# Reshaping a nanobody's interface with Resistin-like beta

The target was Resistin-like beta from Leptobrachium leishanense: MVTSKKSICDYTMKVTGIIIIISLGSVLTSGYNNECCLSDLVSMDNLLKSLADKIAGKIKLACFDVHEKTDTATCPEGSTPSSCTCGMACGSWDIRSGTTCHCQCENMDWTTARCCKTAVKN

The starting binder was a 118-residue nanobody: QVQLQESGGGLVQAGGSLRLSCAASGSTSSILDTGWYRQAPGKEREFVAAINRRGNTRYADSVKGRFTISRDNAKNTVYLQMNSLKPEDTAVYYCAVHTELSPFETYWGQGTQVTVSS

In silico complex, binder last:
């Protein structure tokens, strides 16, 4: 296990995010004399990047449109409006309660919300 | 698909009138509304007027009382009657539609030039 580190420890490079385990009062499980090497920090960084890439590869943004024949369109629970479009060339809209596109021109005949949610890839 | 063809532009003296036409073809039953826009040289395209399926209309403040938008459903054509024209009305006029199938997409015509001389 220790021999799999493959290179030189760099004592000076502390990854700020590494502290989650240590700052929780966890026992230091390696290196009593700051024998952590630069290669260990680089390896940890590579591991974190690989994990982040794997997580990002499992997450997608899924979007669908909600079209209503009124001045509002509400995204269903679990999704939020990313953008709104309005009838009658109305270019004035807002998002209410984080869920609802509201087209601000009078006598609106339709509103469409582009609703997006995070989803896990199969 | 919807295709739009504008016509009726030209040169007119201040105080005169023109009628623009926007003929729609293709999947016209999916059209939600039709709008007229204009773009003068060096300026951004601006809204002029819009009409929906029910015949409700909306106008930019700069053209209210002078311009009238109307629709002939039998011809799938929307008109813009422009009266009391001013030199500042000089622009390329575009019609545009939104459809039920793609409400976030705007379908534009090619534009027709209107020039109002003083």
């Amino acid at each position: 296990m220790v021999t799999s580190k493959k290179s030189i420890c760099d004592y000076t490079m502390k990854v700020t995010g590494i502290i989650i385990i240590i700052s929780l009062g966890s026992v230091l499980t390696s290196g009593y004399n700051n024998e952590c090497c630069l290669s260990d920090l680089v390896s940890m960084d590579n591991l974190l990047k690989s994990l982040a890439d794997k997580i990002a590869g499992k997450i997608k943004l899924a979007c669908f449109d909600v079209h209503e024949k009124t001045d509002t369109a509400t995204c269903p629970e679990g999704s939020t409006p990313s953008s709104c479009t309005c009838g009658m060339a109305c270019g004035s809209w807002d998002i209410r309660s984080g869920t609802t596109c509201h087209c601000q021109c009078e006598n609106m005949d339709w509103t469409t919300a582009r609703c997006c949610k995070t989803a896990v890839k199969n | 698909q919807v295709q739009l063809q504008e016509s009726g532009g030209g040169l007119v003296q201040a105080g005169g009138s023109l009628r623009l036409s926007c003929a729609a073809s293709g999947s016209t039953s999916s059209i939600l509304d039709t709008g007229w826009y204009r773009q003068a040289p060096g300026k951004e395209r601006e809204f002029v007027a819009a009409i929906n399926r029910r015949g409700n209309t909306r106008y930019a403040d700069s053209v209210k009382g002078r311009f009238t938008i109307s629709r002939d459903n039998a011809k799938n054509t929307v008109y813009l009657q422009m009266n009391s024209l001013k030199p500042e009305d000089t622009a390329v006029y575009y019609c545009a539609v939104h459809t039920e199938l793609s409400p976030f997409e705007t379908y534009w015509g090619q534009g027709t030039q209107v020039t109002v001389s003083s």

The site combined target strands, carrying Asp65, His67, Ser83 to Cys86 and Thr112 to Arg114, with loops around Met88 and Trp110. The binder's CDR3 reached onto the strands, while CDR1 and CDR2 mainly met the loops. Numbering runs sequentially along each chain, with no antibody scheme.

All structures and changes in binding described here were computed, and none was measured at the bench. Each candidate was compared with its parent, the best design up to that point.

## Phe104→Ser

Phe104→Ser, in CDR3, left predicted binding about the same, and the parent was kept. The phenyl ring had lain across the target's strands, against Asp65, Ser83 to Thr85 and Thr112 to Arg114. Serine still touched Arg114 and hydrogen-bonded to Asp65 through both side chain and backbone. These polar contacts may have made up for the lost surface.

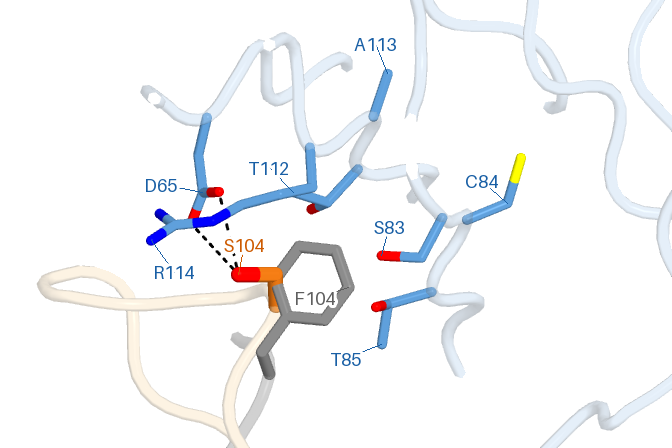
Phe104→Ser, with the old side chain in gray, the new one in orange, and target residues including Asp65, Thr85 and Arg114 in blue. In every panel, a dashed line is a polar contact in that particular model; a bond that most other predictions lack is treated as absent in the text.

## Pro103→Leu

Pro103→Leu, next door in CDR3, was computed to be roughly neutral and was not retained. Proline had rested against target Trp110 and Thr112. Leucine kept Thr112, exchanged Trp110 for His67 and made a backbone hydrogen bond to target Thr85, apparently an even trade.

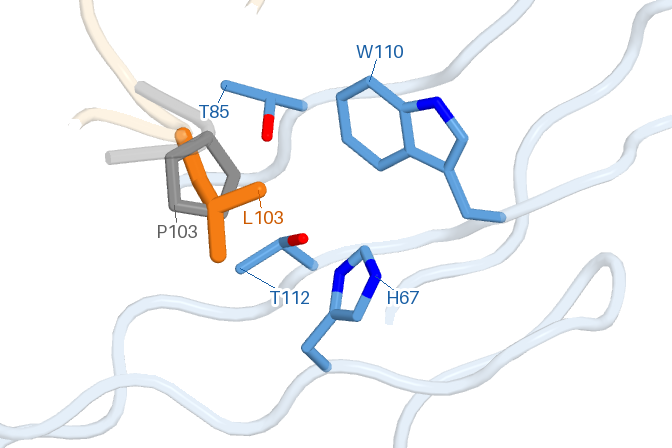
Pro103→Leu beside target His67, Thr85, Trp110 and Thr112.

## Ile51→Phe/Arg53→Lys/Arg58→Asn/Phe104→Met

These changes in CDR2 and CDR3 were predicted to weaken binding greatly. In the parent, binder Arg58 hydrogen-bonded to the backbone of target Met88 and Ala89, a reach that the shorter asparagine might lack. The candidate could not be placed reliably, however, and no single change could be blamed.

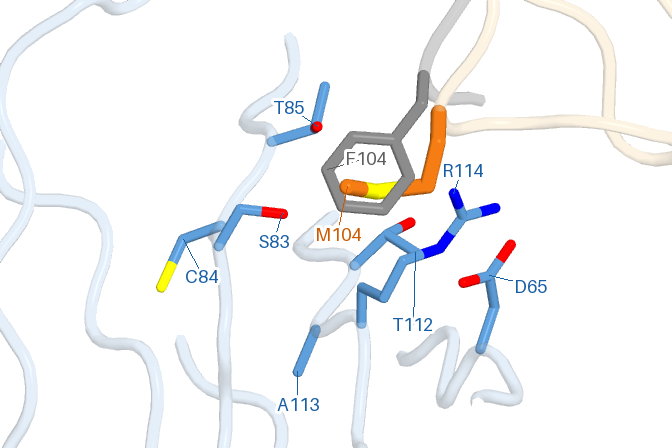
Phe104→Met with target residues including Asp65, Thr85 and Arg114.

## Asp33→Trp/Asn56→Tyr/Thr57→Met/Phe104→Thr

This combination, spanning all three CDRs, gave a large predicted loss. Binder Asp33 had hydrogen-bonded to target Trp110 and the Met88 backbone. Tryptophan may have been too bulky there, and the ring at binder position 104 was gone too, but there was no trustworthy complex in which to check either explanation.

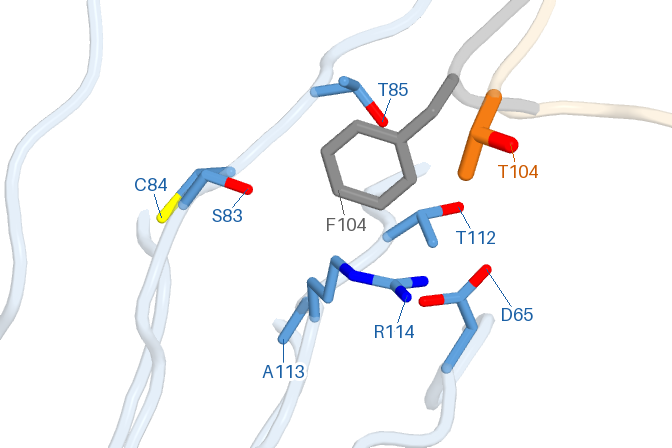
Phe104→Thr near target Asp65, Ser83 to Thr85 and Thr112 to Arg114.

## Asn52→Leu/Thr57→Leu/Pro103→Glu/Phe104→Leu

The calculation strongly disfavored this set of CDR2 and CDR3 changes. A leucine side chain could not reproduce the hydrogen bond from binder Asn52 to target Asp109, and glutamate put a charge where proline had met target Trp110 and Thr112. Either might have contributed, though the binding geometry was uncertain.

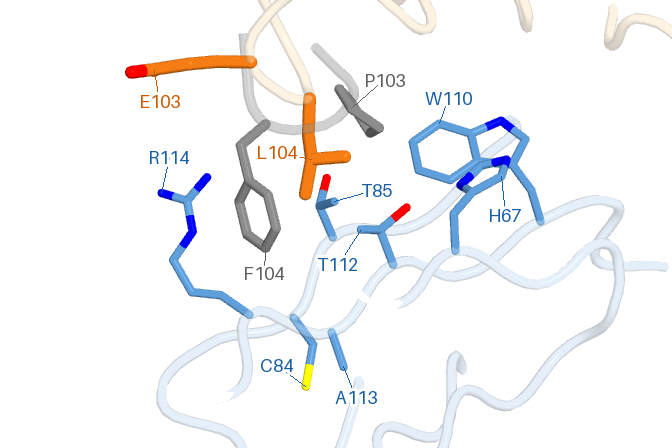
Phe104→Leu/Pro103→Glu, superimposed on the parent's pose, with target residues including Thr85, Trp110 and Thr112.

## Phe104→Trp

Phe104→Trp alone was predicted to strengthen binding, and this candidate became the parent. The indole covered nearly the same target strand surface as the phenyl ring and added a hydrogen bond to target Asp65. Phenylalanine had offered coverage and serine hydrogen bonding, so tryptophan probably gained by supplying both. Elsewhere, binder Leu32 reached target His67, binder Asp33 settled against target Met88, and binder Asn52 bonded to the backbone of target Asn107.

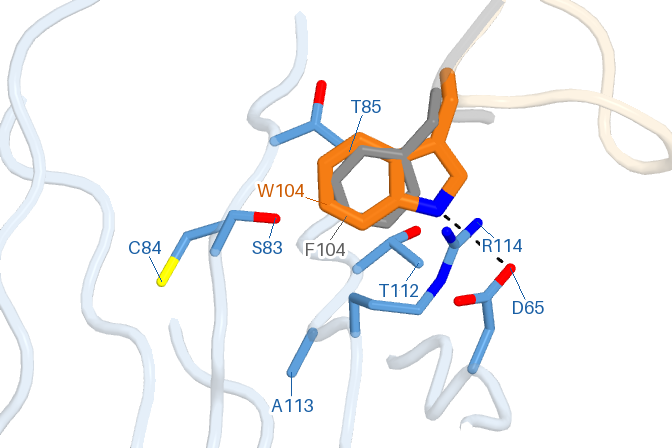
Phe104→Trp with target Asp65, Ser83 to Thr85 and Thr112 to Arg114.

## Asp33→Pro/Ala50→Val/Pro103→Ile/Trp104→Asn

With these changes across the CDRs, the modelled interaction got much weaker. Binder positions 33, 103 and 104 all lost their hold, and the nanobody shifted on the target. New contacts appeared, including a salt bridge from binder Lys64 to target Glu106, but they apparently could not replace the grip of CDR1 and CDR3.

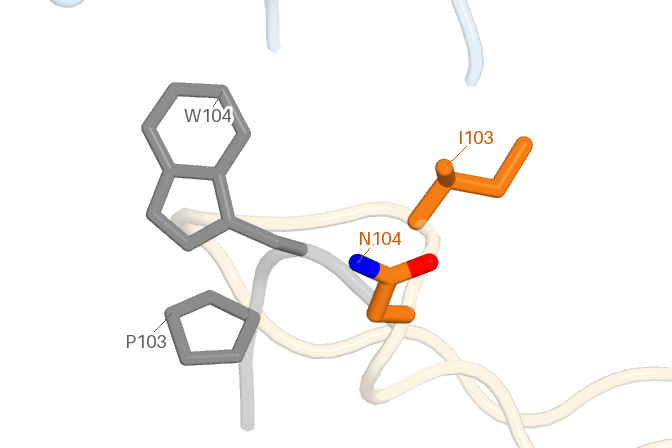
Trp104→Asn/Pro103→Ile, with the parent superimposed on the new pose and no target residue near enough to draw.

## Leu32→Phe/Thr57→Tyr

This CDR1 and CDR2 pair was computed to be unfavorable. Binder Phe32 touched target His67 and Trp110 just as leucine had, and binder Tyr57 added a backbone hydrogen bond to target Asn107. However, binder Asn52 lost its bonds to target Asn107 and Asp109, suggesting that one or both rings disturbed the surrounding fit.

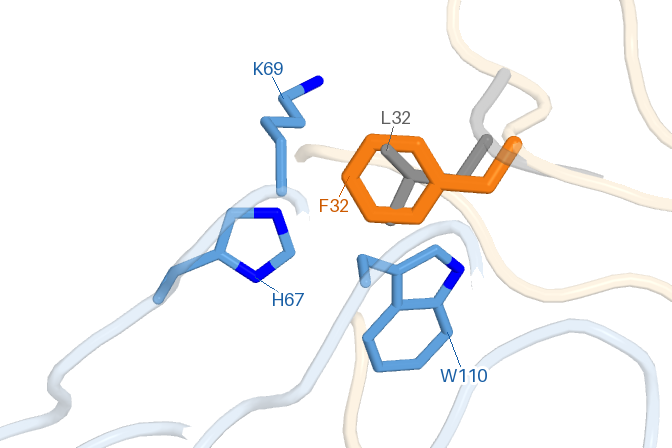
Leu32→Phe beside target His67, Lys69 and Trp110.

## Leu32→Ile/Asp33→Gly/Asn52→Asp/Asn56→Thr

A large predicted loss followed these changes in CDR1 and CDR2. The complex was too uncertain to read new contacts from. Judging from the parent, glycine removed a side chain that engaged target Trp110, and binder Asp52 would have brought a negative charge close to target Asp109.

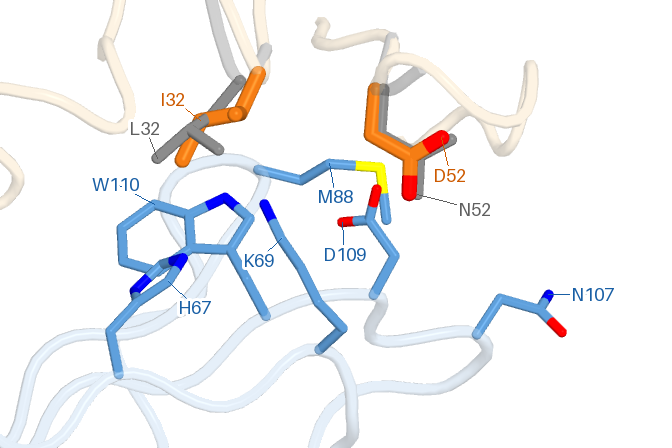
Asn52→Asp/Leu32→Ile, overlaid on the parent's pose, with target residues including Met88, Asp109 and Trp110.

## Thr57→Asp

Thr57→Asp, in CDR2, made no appreciable difference to predicted binding and was set aside. Both side chains only grazed target Met88, so the added charge seemed to have little to interact with.

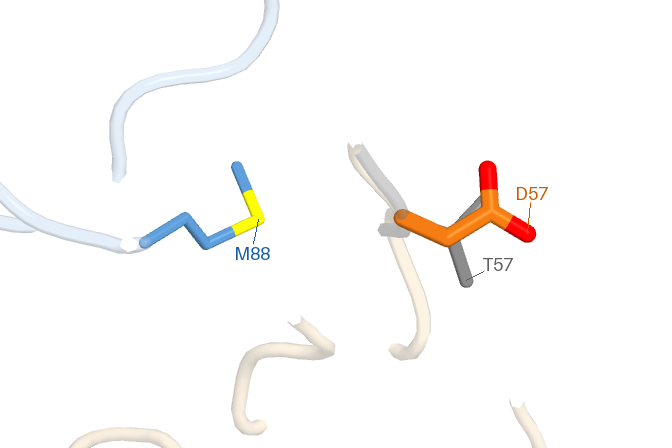
Thr57→Asp near target Met88.

## Leu32→Val/Asp33→Asn/Arg58→Pro/Glu100→Asp

Together, these changes were computed to be highly unfavorable. Proline removed the CDR2 arginine that had held the target's Met88 loop, and the shorter acid in CDR3 may have strained the salt bridge from binder Glu100 to target Lys69. Without a dependable structure, both remained conjecture.

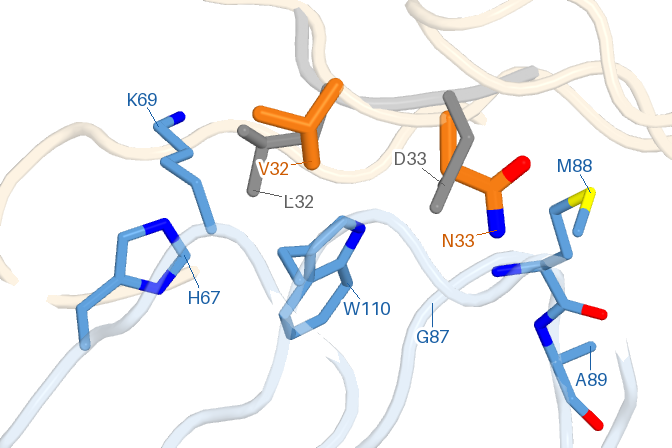
Asp33→Asn/Leu32→Val, placed in the parent's pose, with target residues including His67, Met88 and Trp110.

## Leu32→Ile/Arg54→Lys

This pair was predicted to weaken binding sharply, although both changes were chemically conservative. In CDR1, Ile32 kept contact with target Trp110 but lost His67. In CDR2, Arg54 had bonded to the backbone of target Lys69 and leaned on Asp109, whereas lysine found no lasting partner. Binder Asn52 also lost its bonds to target Asn107 and Asp109, so the cost may have been spread across the interface.

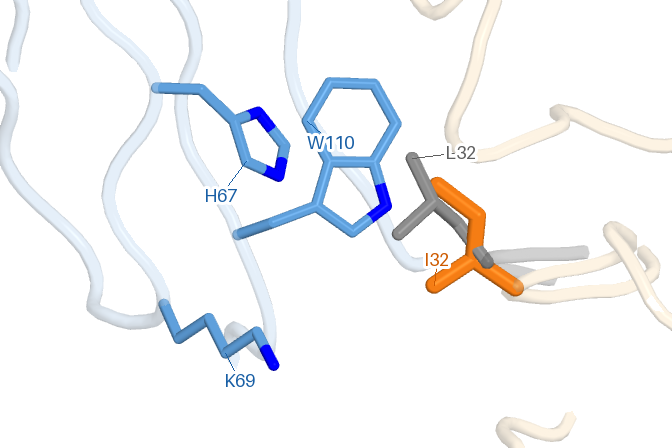
Leu32→Ile beside target His67, Lys69 and Trp110.

## Ala50→Val/Ile51→Pro

These adjacent CDR2 changes made the modelled interaction far weaker. Their own contacts with target Met88 hardly changed, but binder Asp33 let go of Met88, and binder Asn52 lost its bond to target Asp109. Proline restricts the backbone and lacks an amide hydrogen, so it may have distorted the region, though valine's extra bulk could also have mattered.

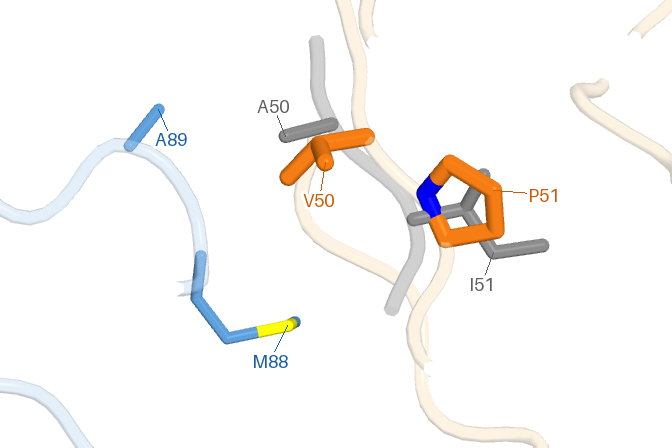
Ala50→Val/Ile51→Pro with target Met88 and Ala89.

## Arg54→Gln/Asn56→Gln/Glu100→Tyr/Trp104→Leu

This CDR2 and CDR3 combination was heavily disfavored by the calculation. Binder Leu104 stayed on the target's strands but no longer reached Ser83 or Cys84, and the hydrogen bond to Asp65 was gone. Binder Tyr100 gave up the salt bridge to target Lys69, and the glutamines made little contact. Any of these losses might have contributed.

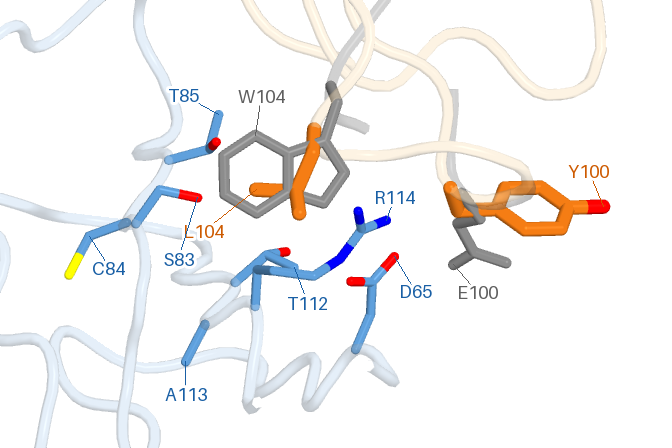
Trp104→Leu/Glu100→Tyr with target residues including Asp65, Thr85 and Arg114.

## Leu32→Asp/Arg53→Lys/Arg58→Gly/Glu100→Gln

Changing these positions across the three CDRs produced a large predicted loss. No reliable arrangement of the complex emerged. Plausible causes included a carboxylate where binder Leu32 had met target His67 and Trp110, and the removal of the binder's Arg58 side chain from the target's Met88 loop.

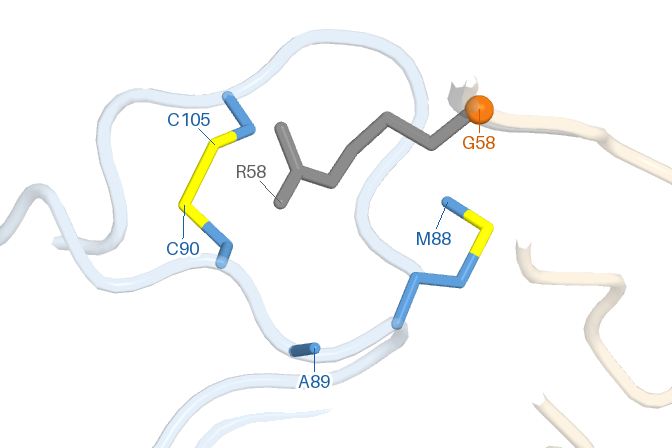
Arg58→Gly, overlaid on the parent's pose, with target Met88, Ala89, Cys90 and Cys105.

## Arg54→Asp/His98→Arg/Leu101→Asp/Pro103→Val

This set gave a predicted gain, and all four changes were carried forward with Trp104. In CDR3, Arg98 preserved histidine's contact with target Trp110 and added hydrogen bonds to target Thr85 and the Cys86 backbone. Binder Val103 touched target Trp110 and Thr112 as proline had. Neither aspartate had a persistent partner, so binder Arg54's contacts were lost, and binder Leu32 also withdrew from target His67.

Arginine's long reach and hydrogen-bond donors offered a plausible explanation, but no candidate tested that change alone.

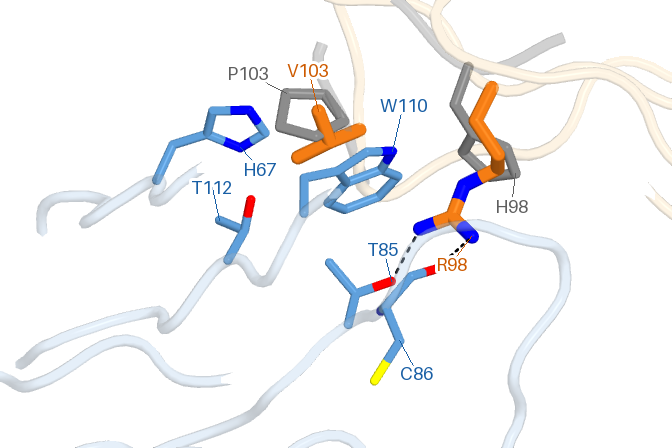
Pro103→Val/His98→Arg with target His67, Thr85, Cys86, Trp110 and Thr112.

## Thr57→Asp/Ser102→Asp

The calculation favored this pair, and both changes were kept. In CDR2, Asp57 retained the backbone hydrogen bond to target Asn107 that threonine made in this parent, while CDR3 position 102 had no stable contact before or after. Binder Arg58 gained contact with target Met88, and binder Trp104 lost it with target Ala113.

These small shifts did not explain the result. Thr57→Asp had been neutral alone, but in a different parent, so Ser102→Asp could not simply be given the credit.

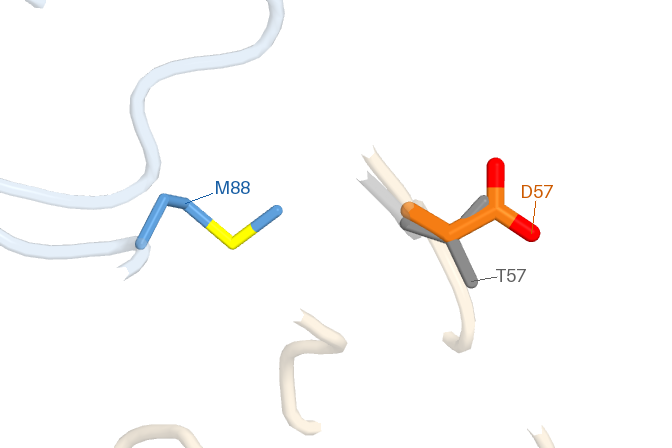
Thr57→Asp shown with target Met88.

## The resulting design

The best design carried Arg54→Asp/Thr57→Asp/His98→Arg/Leu101→Asp/Ser102→Asp/Pro103→Val/Phe104→Trp. Its interface was modelled with confidence, and its predicted binding was far stronger than that of the starting nanobody.

Its sequence was: QVQLQESGGGLVQAGGSLRLSCAASGSTSSILDTGWYRQAPGKEREFVAAINRDGNDRYADSVKGRFTISRDNAKNTVYLQMNSLKPEDTAVYYCAVRTEDDVWETYWGQGTQVTVSS

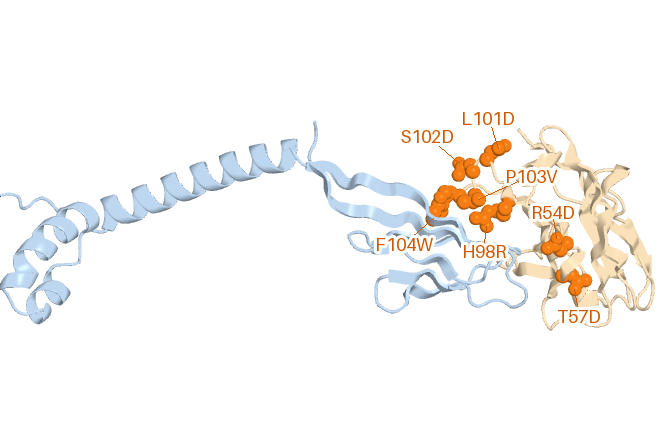
The whole final complex, with the target in pale blue, the binder in pale orange and the side chains that differ from the start as orange spheres.

## What this target wants from a binder

On the target's strands, the predictions favored a broad aromatic side chain that could also donate a hydrogen bond. Binder Trp104, covering the surface and bonding to target Asp65, was the only change to give a predicted gain alone. Nearby, the best design had a small nonpolar residue at 103 against target Trp110 and Thr112, and an arginine at 98 reaching target Thr85 and Cys86, though these arrived as part of a group.

On the loops, the favored designs met target Trp110 with the binder's nonpolar Leu32 and hydrogen-bonding Asp33. They surrounded target Met88 and Ala89 with the binder's aromatic framework residue Phe47, small Ala50, polar Asn52 and long Arg58, which bonded to the target backbone. Aspartates were accommodated at binder positions 54, 57, 101 and 102, without a clear side-chain role.

The predictions argued for caution with proline in CDR1 or CDR2 and with replacing binder Leu32, Asp33, Ala50, Asn52 or Arg58. Every candidate that did either was disfavored, although always with other changes present. Overall, they favored preserving these residues around the target's loops while adding hydrogen bonds from CDR3 to its strands.